Mutating a nanobody against the toxin HigB-2

Target, toxin HigB-2: MSAGEDKSDAKPLEWVGSSLADLKRLPSAVQRRIGHNLYLVQIDTKPMNAKPLSGFGGASVLEIVEDHGGGTYRAVYTVRFREAVFVLHVFQKKSKKGIKTPKTDVDLIKARLKTASDLYESLYGGEKS

Starting nanobody binder, numbered sequentially along the chain: QVQLQESGGGLVQAGGSLRLSCAVSGISISIFDMYWYRQAPGKQRELVAIIRSGGKILYADSAKGRFTISRDNTKNTVYLQMDNLKPEDTAVYYCNAQKGMDSYWGQGTQVTVSS

All structures and binding outcomes here are computed predictions, not laboratory measurements.

Variant 1 is Y35H+G100V+M101Y+D102Q. In the starting binder, our first incumbent, Tyr35 in CDR1 hydrogen-bonds to and packs against target Glu14. In CDR3, the Gly100 backbone bonds to target Trp15, and Asp102 grazes target Lys24. Binder Met101 lies against target Trp15, Leu23, Gln31 and Gly35, with a backbone hydrogen bond to Lys24. Can these mutations be made without losing predicted binding?

Result: No, predicted binding drops sharply, and the incumbent stays. The variant has no reliable pose, so its contacts cannot show which mutation is responsible.

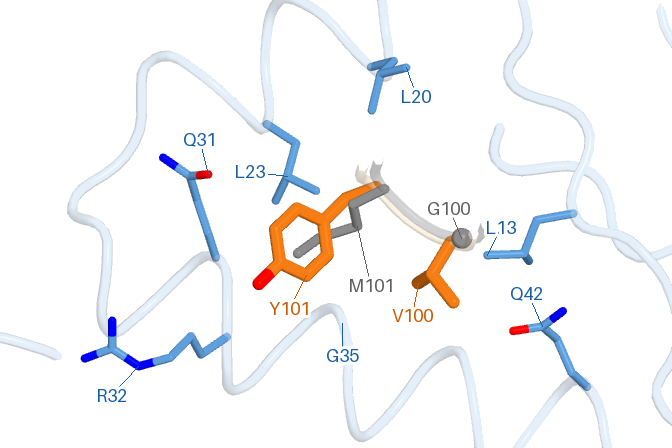
M101Y and G100V, with old side chains gray, new ones orange, and target residues, including Leu23, Gln31 and Gly35, blue. Throughout, dashed lines are the polar contacts of just the one model drawn; the text goes by what most predictions agree on, which may be fewer bonds.

Variant 2 is D33R+Y35F+R52M+M101W. Besides binder Tyr35 and Met101, it changes Asp33 in CDR1, which brushes target Pro12, and Arg52 in CDR2, which rests on target Pro12, forms a salt bridge with Glu14 and hydrogen-bonds to Tyr124. Is this a predicted gain, loss or neutral change?

Result: A large predicted loss, with no trustworthy placement on the target. Removing both polar partners of target Glu14 may contribute, though no mutation is isolated.

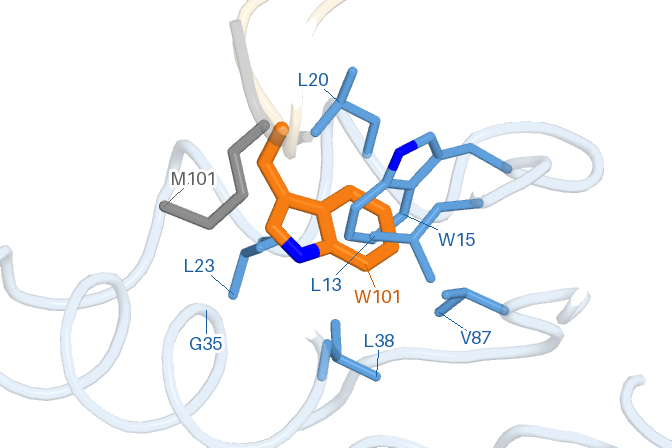
M101W laid onto the earlier pose, near target Trp15, Leu20 and Leu23.

Variant 3 is Y35D+K56R+L58F+D102E. Along with binder Tyr35 and Asp102, it alters two CDR2 residues: Lys56, which pairs with target Glu83 and Glu127, and Leu58, which leans on target Tyr124. Would it hurt the binder's modelled grip?

Result: Yes, predicted binding is far weaker. The pose shifts, and binder Asp35 and Glu102 find no steady partner. Binder Arg56 now bonds to the backbone of target Ser122 and Leu123, while binder Phe58 lies against target Asp118, Leu119, Ser122 and Leu123. Binder Leu47, in the framework, loses its packing against target Leu119 and Leu123. An acid facing target Glu14 may help dislodge the original arrangement.

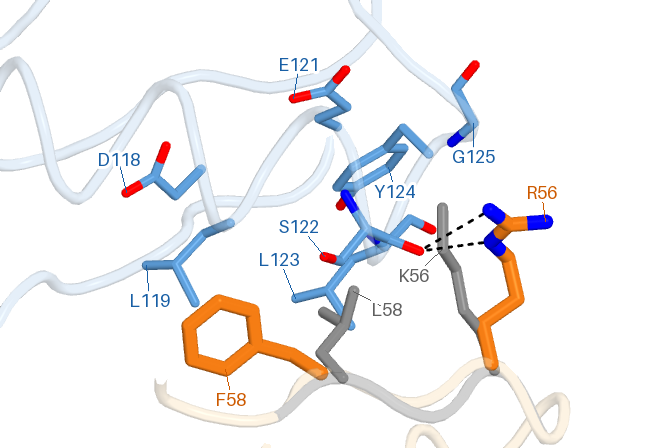
K56R and L58F near target Leu119, Ser122, Leu123 and Tyr124, with the old binder laid onto the new pose.

Variant 4 is Y35Q+R52T, changing only the two binder residues that bond to target Glu14. Compared with the incumbent, does predicted binding improve?

Result: No, it is predicted to decline steeply, and no dependable pose emerges. Threonine has neither the reach nor the charge of arginine, so a lost salt bridge is a plausible cause, although the two effects cannot be separated.

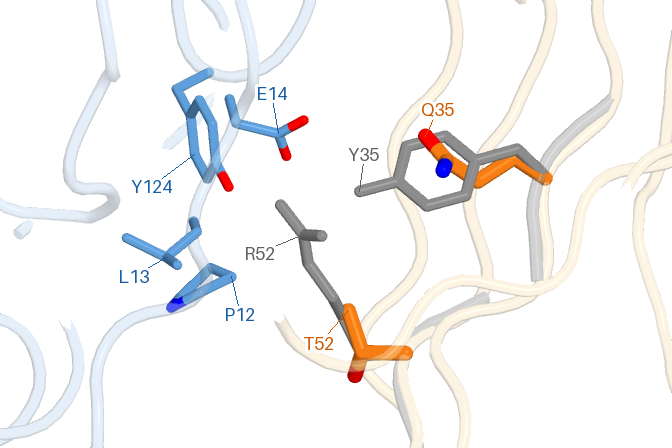
R52T and Y35Q laid onto the earlier pose, near target Pro12, Glu14 and Tyr124.

Variant 5 is Y59D+G100V+D102E+S103T. Binder Tyr59 in CDR2 skims target Ser122 and Leu123, while binder Asp102 and Ser103 lightly touch target Lys24 and Leu20, respectively. Binder Gly100 has its backbone bond to target Trp15. Can this set be ordered without expecting weaker binding?

Result: No, binding is expected to fall a long way. The variant cannot be placed with confidence. It shares G100V with variant 1, which casts suspicion on that mutation without proving anything.

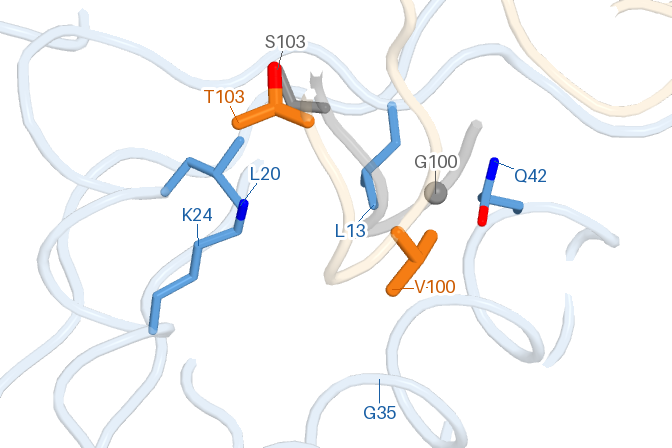
G100V and S103T with target Leu13, Leu20, Lys24 and Gly35.

Variant 6 is Y35H alone, replacing the binder tyrosine that hydrogen-bonds to and packs against target Glu14. Should its predicted effect be labelled gain, loss or neutral?

Result: A predicted gain, and this variant becomes the incumbent. Binder His35 only grazes target Glu14, so the contacts do not explain the improvement. They do suggest that the tyrosine's hydrogen bond is dispensable.

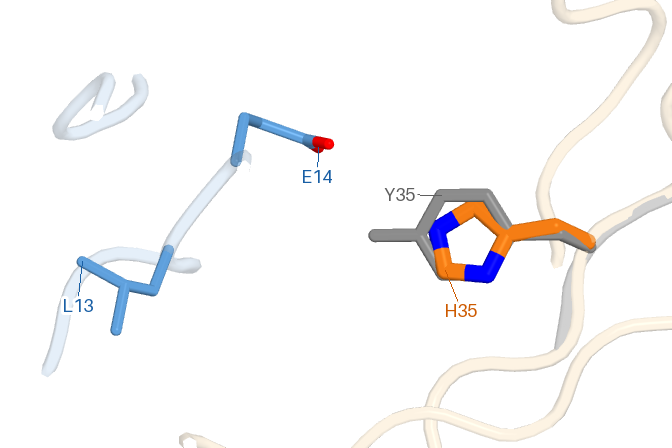
Y35H beside target Leu13 and Glu14.

Variant 7 is H35Y+K56R+K99R+M101I. In the incumbent, His35 grazes target Glu14, Lys56 pairs with target Glu83, and Lys99 in CDR3 has no steady partner. Binder Met101 still lies against target Trp15, Leu23, Gln31 and Gly35. Would these mutations loosen the predicted hold on the target?

Result: No, predicted binding improves, and all four carry forward, including the return to tyrosine. Binder Tyr35 regains its bond to target Glu14, and binder Arg56 keeps the bridge to target Glu83 while adding packing against Tyr124. Binder Ile101 retains methionine's contacts except target Gly35, and binder Arg99 touches nothing steadily. Arginine's flat charged end suits an aromatic neighbour and may help, but the credit belongs to the set.

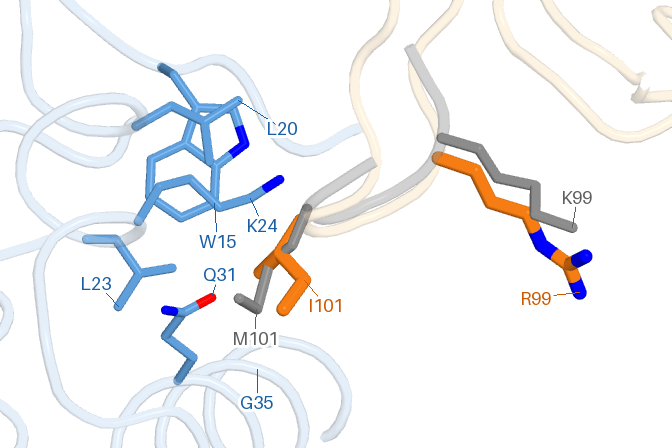
M101I and K99R with target Trp15, Leu23, Lys24 and Gln31.

Variant 8 is Y35W+S53P+G54L+Y59R. Binder Tyr35 bonds to target Glu14. In CDR2, Ser53 has no steady contact, Gly54 brushes target Asp6, and Tyr59 skims target Ser122 and Leu123. Is binding predicted to be better than the incumbent's?

Result: No, it is predicted to be far worse. Binder Trp35 packs against target Glu14 without a hydrogen bond, and binder Leu54 meets target Ser8 and Asp9. Binder Arg52 gives up its bonds to target Glu14 and Tyr124 for one to the Ala10 backbone, and binder Ile50 loses target Leu123. The new contacts apparently cannot repay the disruption of established ones.

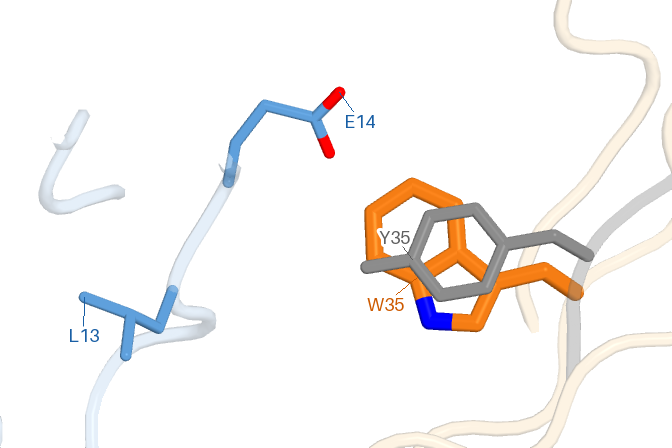
Y35W beside target Leu13 and Glu14.

Variant 9 is F32W+Q98L. Binder Phe32 in CDR1 has no steady target contact, and Gln98 in CDR3 hydrogen-bonds to the backbone of target Leu13. Can both be changed without sacrificing predicted binding?

Result: Yes, binding is expected to improve, and the pair joins the incumbent. Binder Leu98 trades the hydrogen bond for packing against target Trp15, and binder Asp102 now forms a salt bridge with target Lys24. Binder Trp32 makes no steady contact. Covering the target's indole ring with a nonpolar side chain is a likely benefit, though an indirect contribution from F32W remains possible.

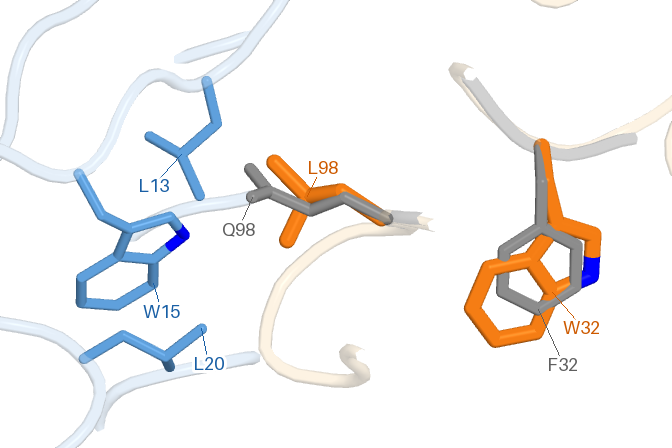
Q98L and F32W with target Leu13, Trp15 and Leu20.

Variant 10 is D102K, at the CDR3 aspartate now paired with target Lys24. Is the prediction a gain, a loss or neutral?

Result: A large predicted loss. The salt bridge disappears, and binder Lys102 hardly touches target Lys24. Replacing an attraction with two neighbouring positive charges is the likely reason.

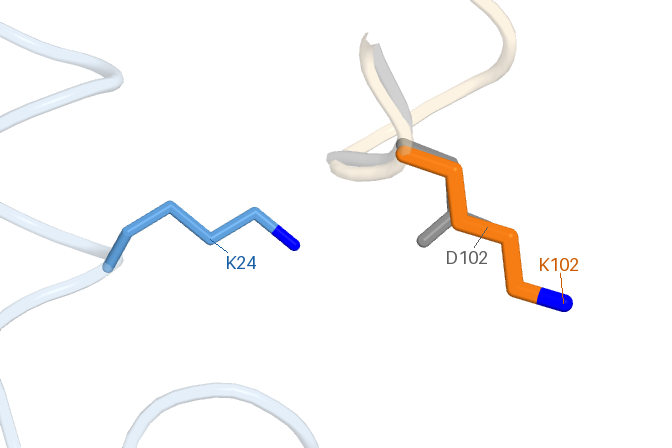
D102K beside target Lys24.

Variant 11 is G100L, at the CDR3 glycine whose backbone bonds to target Trp15. Would it weaken the modelled grip?

Result: Yes, predicted binding weakens greatly. Binder Leu100 keeps the backbone bond and even adds packing against target Gly35, so the contacts alone do not explain the loss. Perhaps a side chain crowds this spot, or the loop needs a backbone shape that glycine adopts most easily.

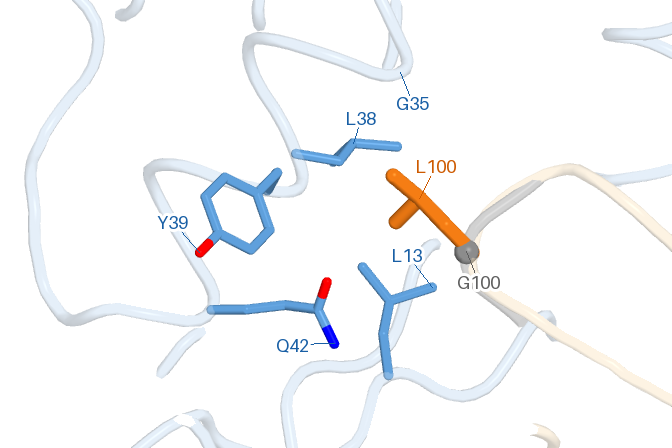
G100L among target Leu13, Gly35, Leu38, Tyr39 and Gln42.

Variant 12 is Y59L+G100L. Binder Tyr59 lightly touches target Ser122 and Leu123, and binder Gly100 bonds to target Trp15. Does this pair improve on the incumbent's predicted binding?

Result: No, predicted binding declines sharply. Binder Leu59 touches as lightly as tyrosine does, and binder Leu100 again presses on target Gly35. Since G100L alone causes a large drop, it probably accounts for this one.

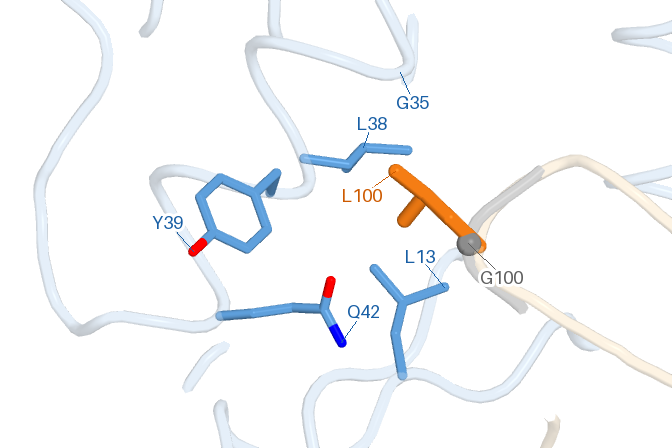
G100L with target Gly35, Leu38 and Tyr39.

Variant 13 is Y59H, changing only the binder tyrosine that skims target Ser122 and Leu123. Can it be ordered without expecting to lose binding?

Result: Yes, predicted binding holds about steady, and the incumbent keeps Tyr59. Binder His59 makes the same glancing contacts, suggesting that this position contributes little directly.

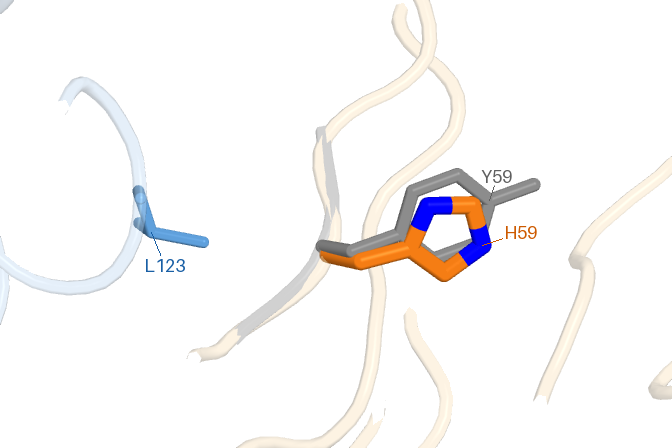
Y59H beside target Leu123.

Variant 14 is G100F+D102N. Binder Gly100 bonds to target Trp15, and binder Asp102 pairs with target Lys24. Does the predicted change count as gain, loss or neutral?

Result: A large predicted loss. Binder Phe100 keeps the backbone bond and meets target Gly35, but neutral Asn102 cannot form the salt bridge, and binder Ile101 loses target Gln31. Crowding and the missing charge may both contribute.

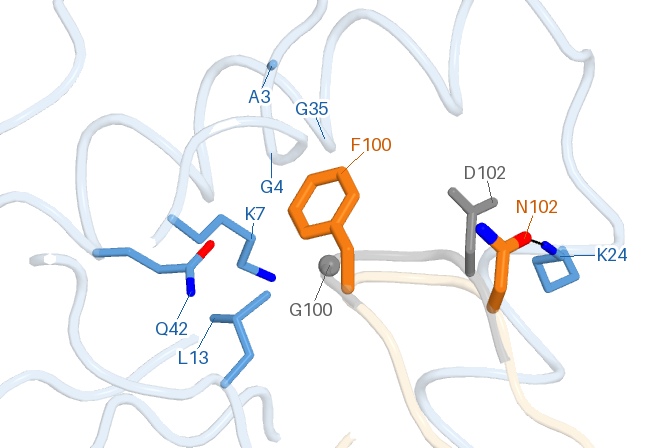
G100F and D102N with target Leu13, Lys24, Gly35 and Gln42.

Variant 15 is Y35W+G100S+I101Y+D102R. Binder Tyr35, Gly100 and Asp102 engage target Glu14, Trp15 and Lys24, respectively, while binder Ile101 nestles against target Trp15, Leu23 and Gln31. Would this combination hurt the predicted grip?

Result: Yes, predicted binding is much weaker, and no reliable pose is found. A side chain at binder position 100 and a positive charge at 102 both echo earlier losses, but individual effects remain unresolved.

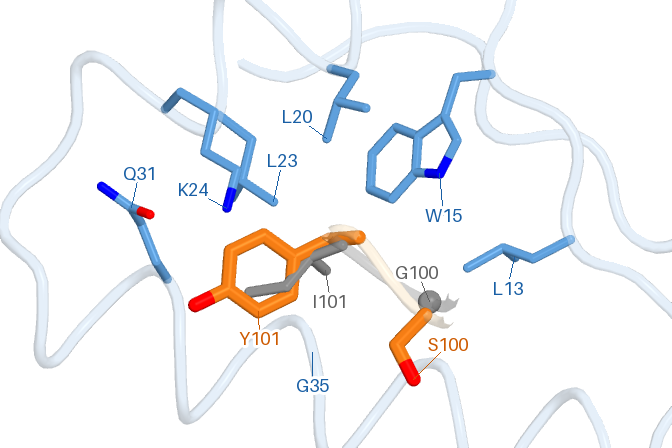
I101Y and G100S laid onto the earlier pose, near target Trp15, Leu23 and Gln31.

Variant 16 is R52N+Y59N+G100T+I101G. Binder Arg52 engages target Pro12, Glu14 and Tyr124, and binder Tyr59 skims target Ser122 and Leu123. Binder Gly100 and Ile101 both meet target Trp15. Set against the incumbent, is predicted binding stronger?

Result: No, it is predicted to be far weaker, with no dependable pose to inspect. Losing arginine's charge and isoleucine's nonpolar bulk while replacing the glycine plausibly undermines CDR2 and CDR3 together.

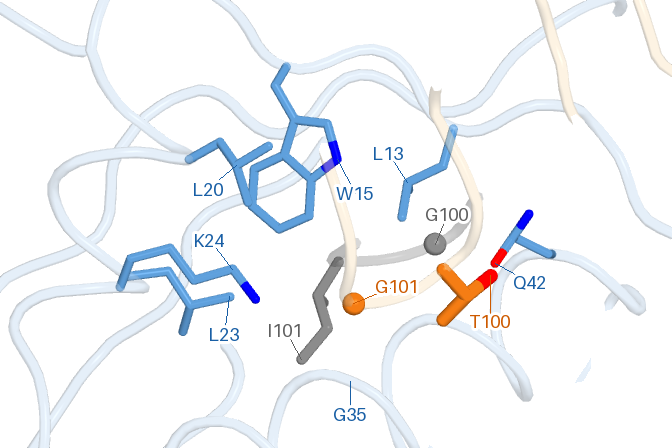
I101G and G100T laid onto the earlier pose, near target Trp15, Leu23 and Lys24.

The best design overall is variant 9, which carries F32W+K56R+Q98L+K99R+M101I relative to the start. It has a confidently modelled interface and is predicted to bind far better than the starting nanobody.

Its sequence is: QVQLQESGGGLVQAGGSLRLSCAVSGISISIWDMYWYRQAPGKQRELVAIIRSGGRILYADSAKGRFTISRDNTKNTVYLQMDNLKPEDTAVYYCNALRGIDSYWGQGTQVTVSS

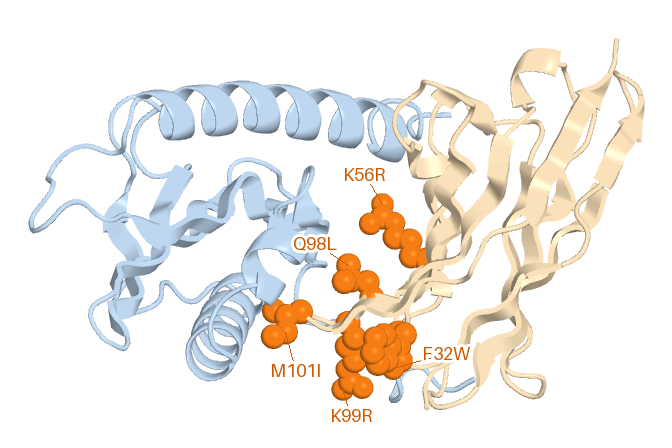
The whole final complex, with the target pale blue, the binder pale orange, and side chains that differ from the start as orange spheres.

Against HigB-2, the predictions favor a CDR3 with aliphatic side chains around a glycine. Binder Leu98 covers target Trp15, and binder Ile101 fits against target Trp15, Leu23 and Gln31. Between them, binder Gly100 supplies a backbone hydrogen bond, while an acid at binder position 102 complements target Lys24.

In CDR2, they favor long, positive side chains: binder Arg52 for target Glu14, and binder Arg56 for target Glu83 and Glu127, with both also reaching Tyr124. Nonpolar binder Leu47, Ile50 and Leu58 cover the target helix bearing Leu119, Leu123 and Tyr124. Binder Asp61 and Lys64, never mutated here, hydrogen-bond to target Ser122. Binder positions 35 and 59 each accept tyrosine or histidine.

The predictions argue against a positive charge at binder position 102 and against replacing Gly100, although only lysine and leucine, respectively, are tested alone. Replacing binder Arg52 or putting an aromatic ring at 101 also looks unfavorable, on the weaker evidence of combined mutations.